Student: A histidine sits on one helix of this site, near an aspartate and an arginine. The target is chalcone isomerase from Gigasporaceae: MTLKAIATFAGIIEPESKIPIPTYISLYDGTKAKLVGLGIRTVSFLKMKVYVIAMYIGENDIEILKKWKGYDKAKFLSSTDESVTSDLLDQPVDLAIRIEPVRNTNGQHLRDGFVRALTNRMQNGHLNDDDAEDVLEALKEFKAQFPKSLVKTGTAMILTKQRDGYLRIEYEGAYIGAVKNKWLTKNLFMGYLAADNPISEKAKISIAEGFDKILNISNTV

The starting design is a 67-residue minibinder: GFEEKTAEEKKVIIRKAIREAKREVREAAKRDGSINLQNALNELFDLQRALEDVAYDEEDERRRAAQ

Structure prediction before any mutation:
């Protein structure tokens, strides 16, 4: 009888796509990040599945959010009030979203979805006139970072709101770009946390529950 | 549900939905309602991109079956 090494896979299966999602990831800069929540994105009246989105918090940044003390799950989930989600995104912490497609696609399809979400926020009064020129330049830079090639199932893109408020983009362990604009970075993440019409309602609920567990459960050590 | 169907079945369903979405775009364009037109265009866009992505899956299935 051969003695096997015990391999521990710390993952959660997303139930609709059956995609295994890691409970921890390593970011390009070596940061270890813990899973907060996940969900499926669907589009169209056909409810076609597009990708799994998972949100992660830098493991060493959890204490910063605990000291902030501003988390309230009911306000986070408000359909009209973005103040708690906005304040959370203003904290000097690393937050990442991991995007894994449920079928082969291309980077242009992913890019177009993010751009549509950002454009909707611009049009709905979330962009100050004083910021508009810088934000439009940042949007141009953001669009340029996406590959035109096939993005296969089993691969993932990671977009990180860094503690300085700027965006880092990775694909399959490779750093592929950055955007130095706080409005774009914050509003990219607000697309998933929006009070009205978030990109994935299931992801927003899961993320709210995950932050509740991480921030409001007593630290027993 | 939709995700359990074959690539060919998915394409048939999506093509039918594209025809209906194109009709809704034309009807929304006749009305004074920019939000309705934008919603119809977003639906058409999502269907067209999904049709392309299903074609990627079909190609992969054929390659794997040939191995």
């Amino acid at each position: 009888m051969t003695l096997k090494a015990i391999a521990t896979f710390a993952g959660i299966i997303e139930p609709e796509s059956k995609i295994p999602i890691p409970t921890y990831i390593s970011l390009y800069d070596g940061t270890k990040a813990k899973l907060v929540g996940l969900g499926i994105r669907t589009v169209s009246f056909l409810k076609m599945k597009v990708y799994v989105i998972a949100m992660y918090i830098g493991e060493n940044d959890i204490e910063i959010l605990k000291k902030w003390k501003g988390y309230d799950k009911a306000k986070f989930l408000s359909s009209t009030d973005e103040s708690v989600t906005s304040d959370l995104l203003d904290q000097p912490v690393d937050l990442a979203i991991r995007i894994e497609p449920v079928r082969n696609t291309n980077g242009q399809h992913l890019r177009d979805g993010f751009v549509r979400a950002l454009t909707n926020r611009m049009q709905n009064g979330h962009l100050n006139d004083d910021d508009a020129e810088d934000v439009l330049e940042a949007l141009k830079e953001f669009k340029a970072q996406f590959p035109k090639s096939l993005v296969k199932t089993g691969t993932a893109m990671i977009l990180t709101k860094q503690r300085d408020g700027y965006l880092r983009i990775e694909y399959e362990g490779a750093y592929i770009g950055a955007v130095k604009n706080k409005w774009l970075t914050k509003n990219l993440f607000m697309g998933y946390l929006a009070a009205d019409n978030p990109i994935s309602e299931k992801a927003k609920i899961s993320i709210a529950e995950g932050f509740d567990k991480i921030l409001n459960i007593s630290n027993t050590v | 549900g939709f995700e359990e169907k074959t690539a060919e079945e998915k394409k048939v369903i999506i093509r039918k939905a594209i025809r209906e979405a194109k009709r809704e775009v034309r009807e929304a364009a006749k009305r004074d309602g920019s939000i309705n037109l934008q919603n119809a265009l977003n639906e058409l866009f999502d269907l067209q991109r999904a049709l392309e992505d299903v074609a990627y899956d079909e190609e992969d299935e054929r390659r794997r079956a040939a191995q």

How are its mutants judged?

Tutor: Each is compared with the best design so far. Every gain, loss or tie, like every structure, is computed rather than measured.

Student: Take Arg49Asp+Asp60Glu, on the binder's second helix. Arg49 lies against target His109 and forms a salt bridge with target Asp112, while Asp60 hydrogen-bonds to target Asn104.

Tutor: It ranks about level, so the starting design stays. Asp49 pairs with target Arg116 but sits near Asp112, and that attraction and repulsion may offset each other. Glu60 rests against target Asn104 and Leu150.

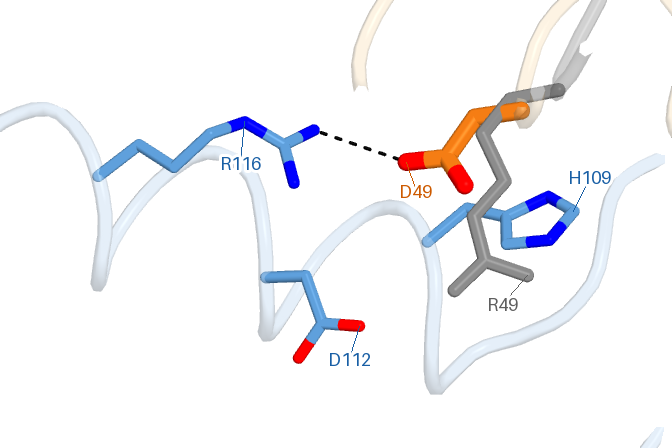
Arg49Asp, with the old side chain gray, the new one orange, and target His109, Asp112 and Arg116 blue. The close-ups each come from a single predicted structure, whose polar contacts are dashed; only those that persist from model to model count as bonds in the text.

Student: What about Phe45Ser+Val54Ile, on the same helix? Binder Phe45 has no steady target contact, and Val54 only grazes target Arg103.

Tutor: This mutant outperforms the start in silico and is carried forward. Ser45 just brushes target Arg116, and Ile54 still grazes Arg103. Such faint contacts don't explain the gain.

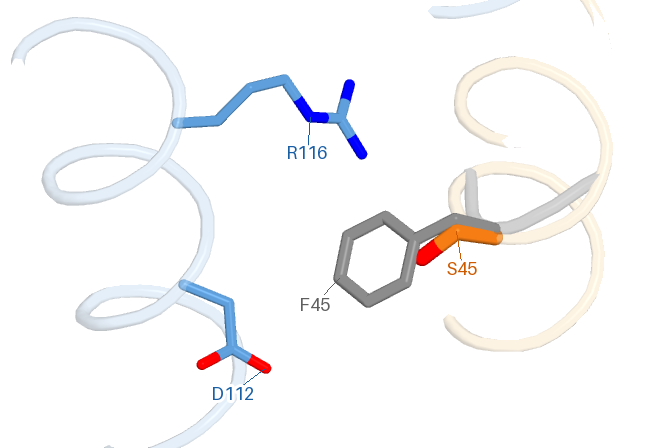
Phe45Ser beside target Asp112 and Arg116.

Student: And Arg49Asp alone? Here Arg49 touches target His109 and pairs with target Asp112, close to the like charge of target Arg116.

Tutor: It scores far below the best design so far. Asp49 trades the Asp112 bridge for one to Arg116, while binder Glu43 and Leu47 lose contact with target Phe45 and Leu46. The new pairing may not repay those losses.

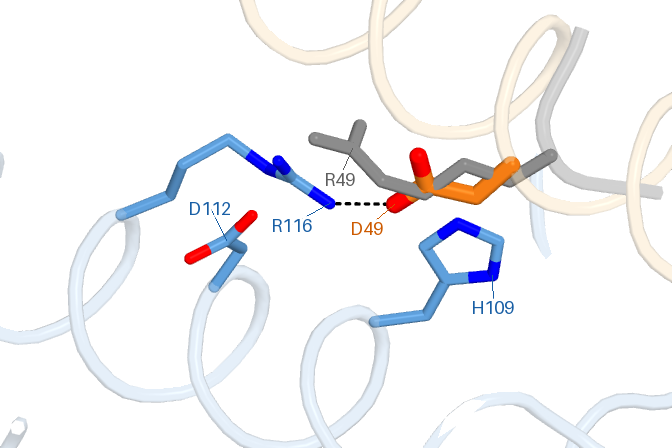
Arg49Asp among target His109, Asp112 and Arg116.

Student: How does Ala50Asp+Asp53Trp fare? On the second helix, Ala50 touches target Met48, and Asp53 lies by target Arg103, hydrogen-bonding to target Thr105 and His109.

Tutor: It ranks far worse. Trp53 spreads over target Val43, Met48 and Val50 and keeps the Thr105 bond, but loses the one to His109. Asp50 bonds to target Ser44, yet puts a charge against nonpolar Met48. Either change could be responsible.

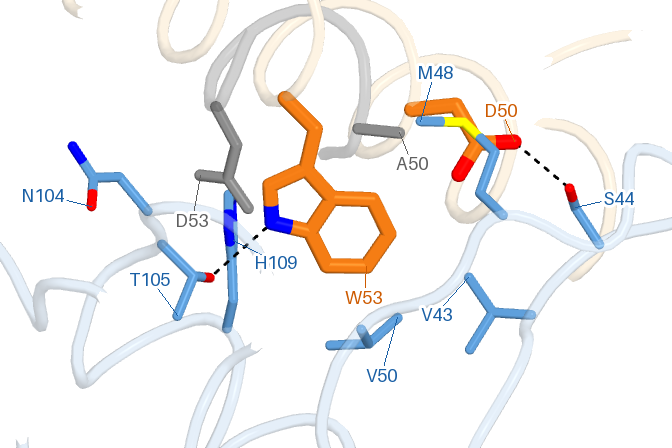
Ala50Asp+Asp53Trp with target Val43, Ser44, Met48, Thr105 and His109.

Student: Consider Asp53Leu+Tyr56Trp. Asp53 has those two hydrogen bonds, and Tyr56, a turn along, leans on target Leu150.

Tutor: The pair underperforms by a wide margin in silico. Leu53 meets target Met48, Val50 and Arg103, and Trp56 meets target Asn106 and Leu150. A leucine side chain cannot hydrogen-bond, a plausible cost, though the tryptophan may contribute.

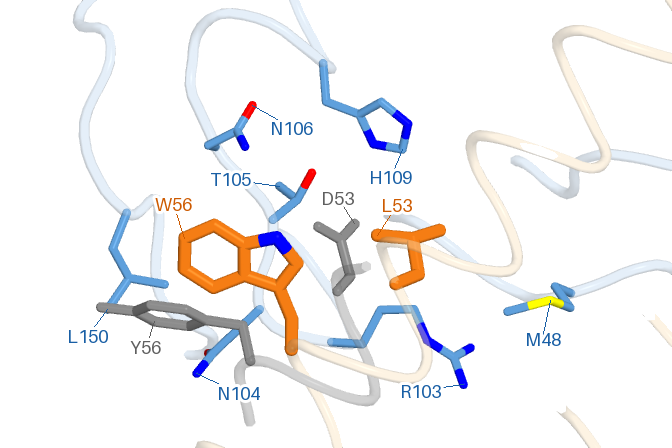
Asp53Leu+Tyr56Trp with target Met48, Arg103, Thr105, His109 and Leu150.

Student: What happens with Ala50Val+Glu61Lys? Ala50 sits against target Met48, and Glu61, late in the second helix, has no lasting target contact.

Tutor: It ranks better, and both substitutions are kept. Binder Val50 still touches Met48, Lys61 finds no steady partner, and binder Arg49 loses its bridge to target Asp112. Valine may fill the nonpolar patch more fully, but its effect can't be separated from the lysine's.

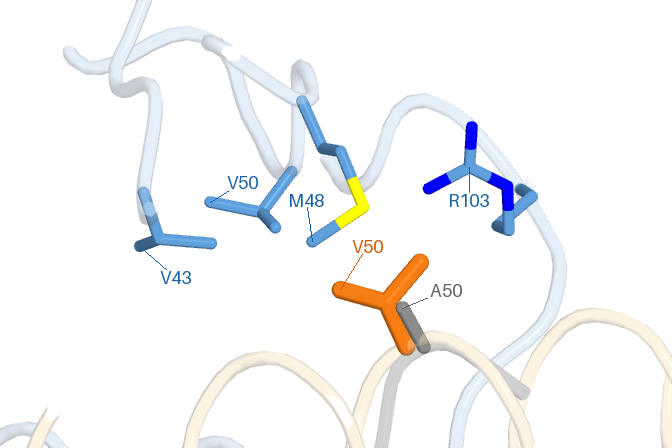
Ala50Val facing target Val43, Met48, Val50 and Arg103.

Student: And Asp53Thr, replacing the aspartate that bonds to target Thr105 and His109?

Tutor: That scores below the best design so far. Thr53 touches only target Asn104, and binder Glu52 also loses hold of His109. Threonine probably lacks the reach and charge to support this polar network.

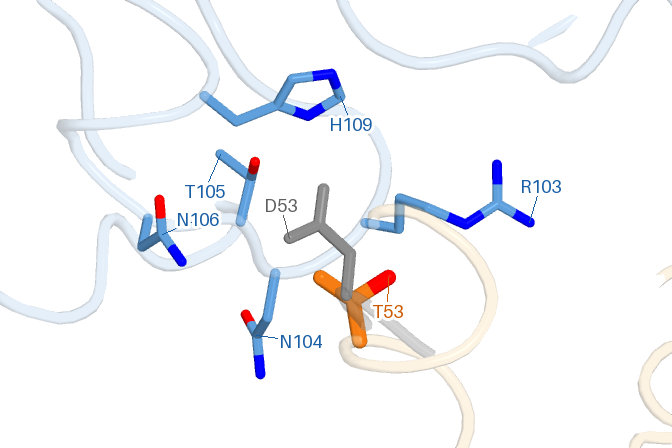
Asp53Thr near target Asn104, Thr105 and His109.

Student: What of Glu43Asp, earlier in that helix? Glu43 nestles against target Ser44 and Phe45, hydrogen-bonding to the serine and to the phenylalanine's backbone.

Tutor: The mutant ranks worse. Asp43 retains only the Ser44 bond. The charge is unchanged, so being one carbon shorter is the likely drawback.

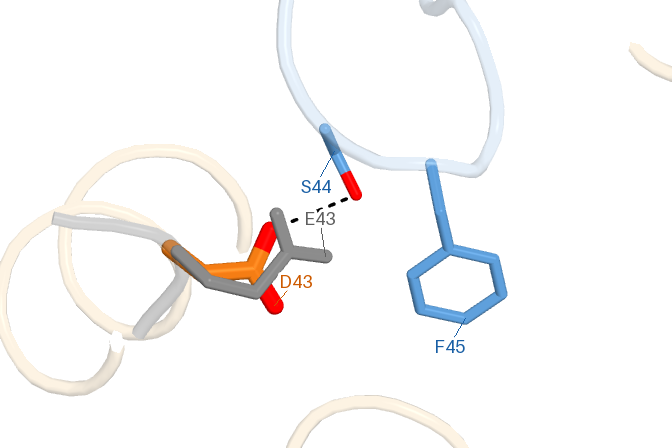
Glu43Asp beside target Ser44 and Phe45.

Student: How about Arg49Ser+Asp53Asn? Both original residues contact target His109, and Asp53 also touches target Arg103 and Thr105.

Tutor: It scores far below the best design so far. The binder can't be placed reliably on the target, so there are no new contacts to interpret. Altering two partners of His109 together may be too disruptive.

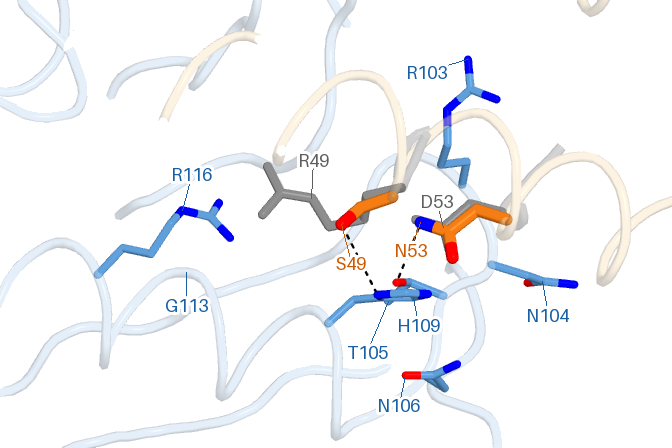
Arg49Ser+Asp53Asn with target Thr105, His109 and Arg116.

Student: Glu3Lys lies in the binder's opening loop. Glu3 pairs with target Arg103, and it touches target Lys49 and bonds to its backbone. What follows?

Tutor: In silico, it underperforms. Lys3 still touches that lysine but loses the hydrogen bond and the salt bridge. A positive charge probably fits poorly beside two basic target residues.

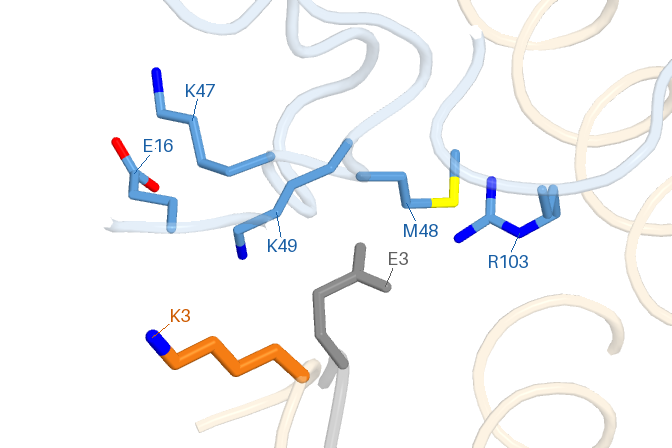
Glu3Lys near target Lys49 and Arg103.

Student: And Leu47Tyr+Asp53Thr? Leu47, midway along the second helix, rests on target Leu46, while Asp53 bonds to target Thr105 and His109.

Tutor: This one ranks far worse, and its position on the target is too uncertain to read. Asp53Thr alone costs less, which suggests the bulky tyrosine adds to the harm.

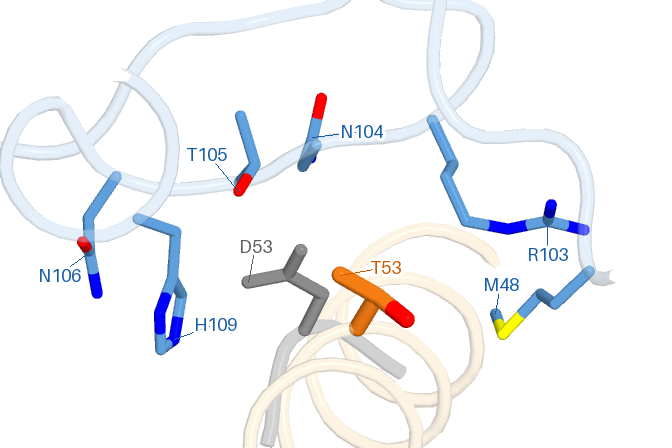
Asp53Thr with target Met48, Thr105 and His109.

Student: What does Asp46Ala+Arg49Glu do? Asp46 touches target Val43 and forms a salt bridge with target Arg116. Arg49, a turn along, lies on target His109 near that same arginine.

Tutor: It scores below the best design so far. Ala46 keeps only the Val43 contact, and Glu49 takes over the Arg116 bridge but approaches target Asp112. Binder Asp53 also exchanges its bond to target Thr105 for one to the Asn106 backbone. Relocating the bridge beside a like charge may be a poor trade.

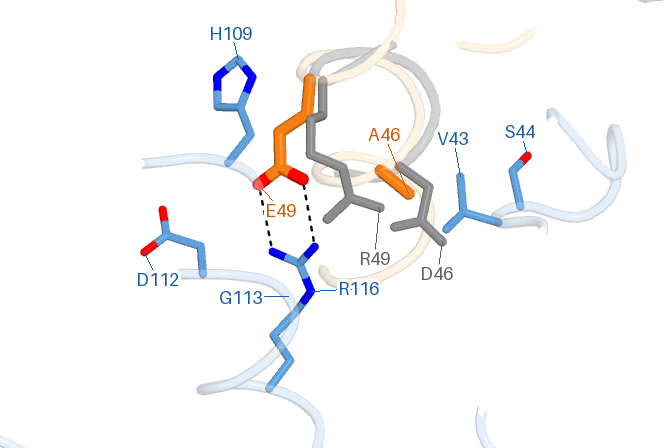
Asp46Ala+Arg49Glu with target Val43, His109, Asp112 and Arg116.

Student: And Arg49Asp on the present design, where Arg49 touches target His109 and lies near target Arg116?

Tutor: It outperforms in silico and becomes the best design so far. The binder shifts, and Asp49 pairs with Arg116 and makes a backbone hydrogen bond with His109. Binder Asp46 gains a bridge to target Arg41, and binder Asn39 bonds to target Asn120, while the opening loop lets go of target Met48 and Lys49.

This substitution ranks far worse before Ala50Val+Glu61Lys is added. With that pair present, Arg49 has already lost its bridge to target Asp112, so replacing it may cost less.

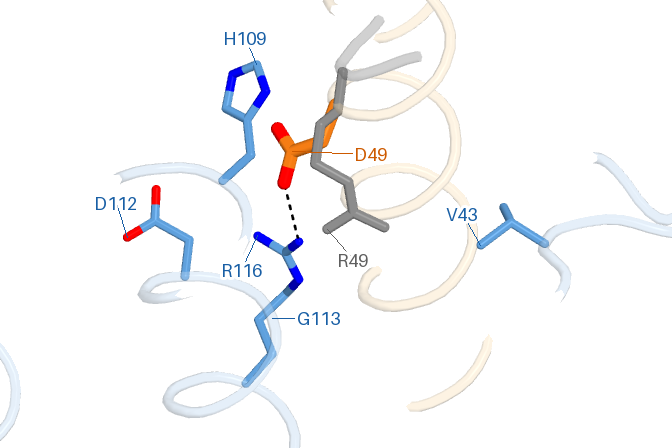
Arg49Asp amid target Val43, His109, Asp112 and Arg116.

Student: What about Asp46Trp+Ile54Trp? Asp46 now bridges target Arg41 and Arg116 and touches target Val43, and Ile54 leans on target Arg103.

Tutor: It ranks far worse. Trp46 lies against target Arg41, Val43 and Val50, and Trp54 against target Met48. Losing two salt bridges is a likely cause, although the bulk of either ring could matter.

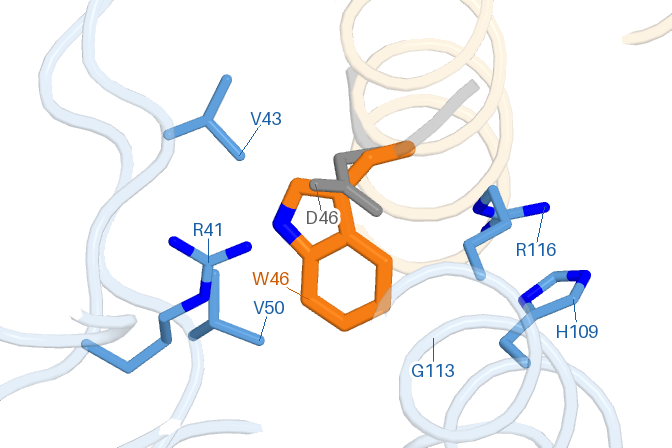
Asp46Trp with target Arg41, Val43, Val50 and Arg116.

Student: And Val50Phe? Binder Val50 now sits against the target's Val43, Met48 and Val50.

Tutor: It underperforms in silico. Phe50 loses the target's Val50, binder Asp46 leaves Val43, and binder Leu47 and Leu51 come off Met48. The ring seems too large to let its neighbors settle.

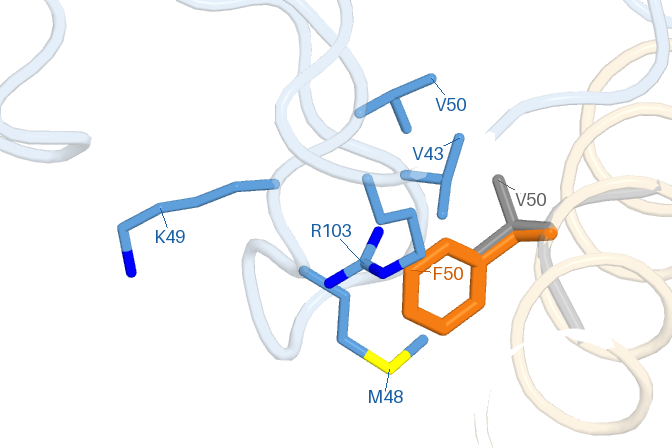
Val50Phe facing target Val43, Met48 and Val50.

Student: Which design comes out best overall?

Tutor: The one carrying Phe45Ser+Arg49Asp+Ala50Val+Val54Ile+Glu61Lys, which ranks far better than the start and has a confidently predicted interface: GFEEKTAEEKKVIIRKAIREAKREVREAAKRDGSINLQNALNELSDLQDVLEDIAYDEEDKRRRAAQ

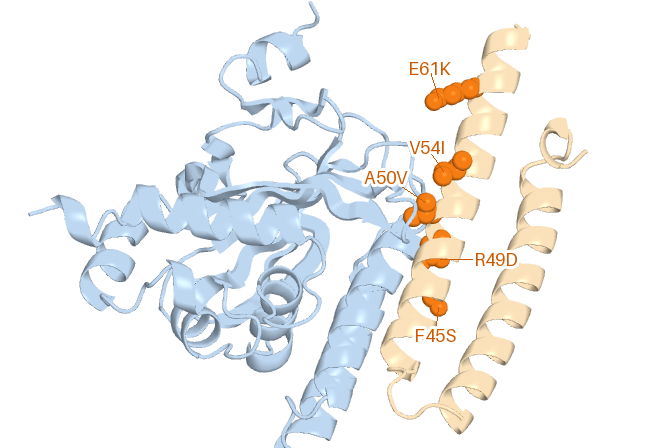
The final complex, with the target pale blue, the binder pale orange, and side chains that differ from the start as orange spheres.

Student: So what does this target want from a binder?

Tutor: The predictions favor a helix that presents acidic side chains beside a compact nonpolar patch. Binder Asp46 pairs with target Arg41 and Arg116. Asp49 also engages Arg116, though it helps only with Ala50Val+Glu61Lys present. Binder Glu52 and Asp53 hydrogen-bond to target His109, and every mutant that replaces Asp53 ranks worse. Binder Leu47, Val50 and Leu51 cover the target's patch around Met48, with valine preferred over phenylalanine at position 50.

In the earlier pose, the predictions also favor glutamate over lysine at binder position 3, and over aspartate at 43. They argue against trading the acids at 46 and 53 for hydrophobic bulk, even when it touches more of the target.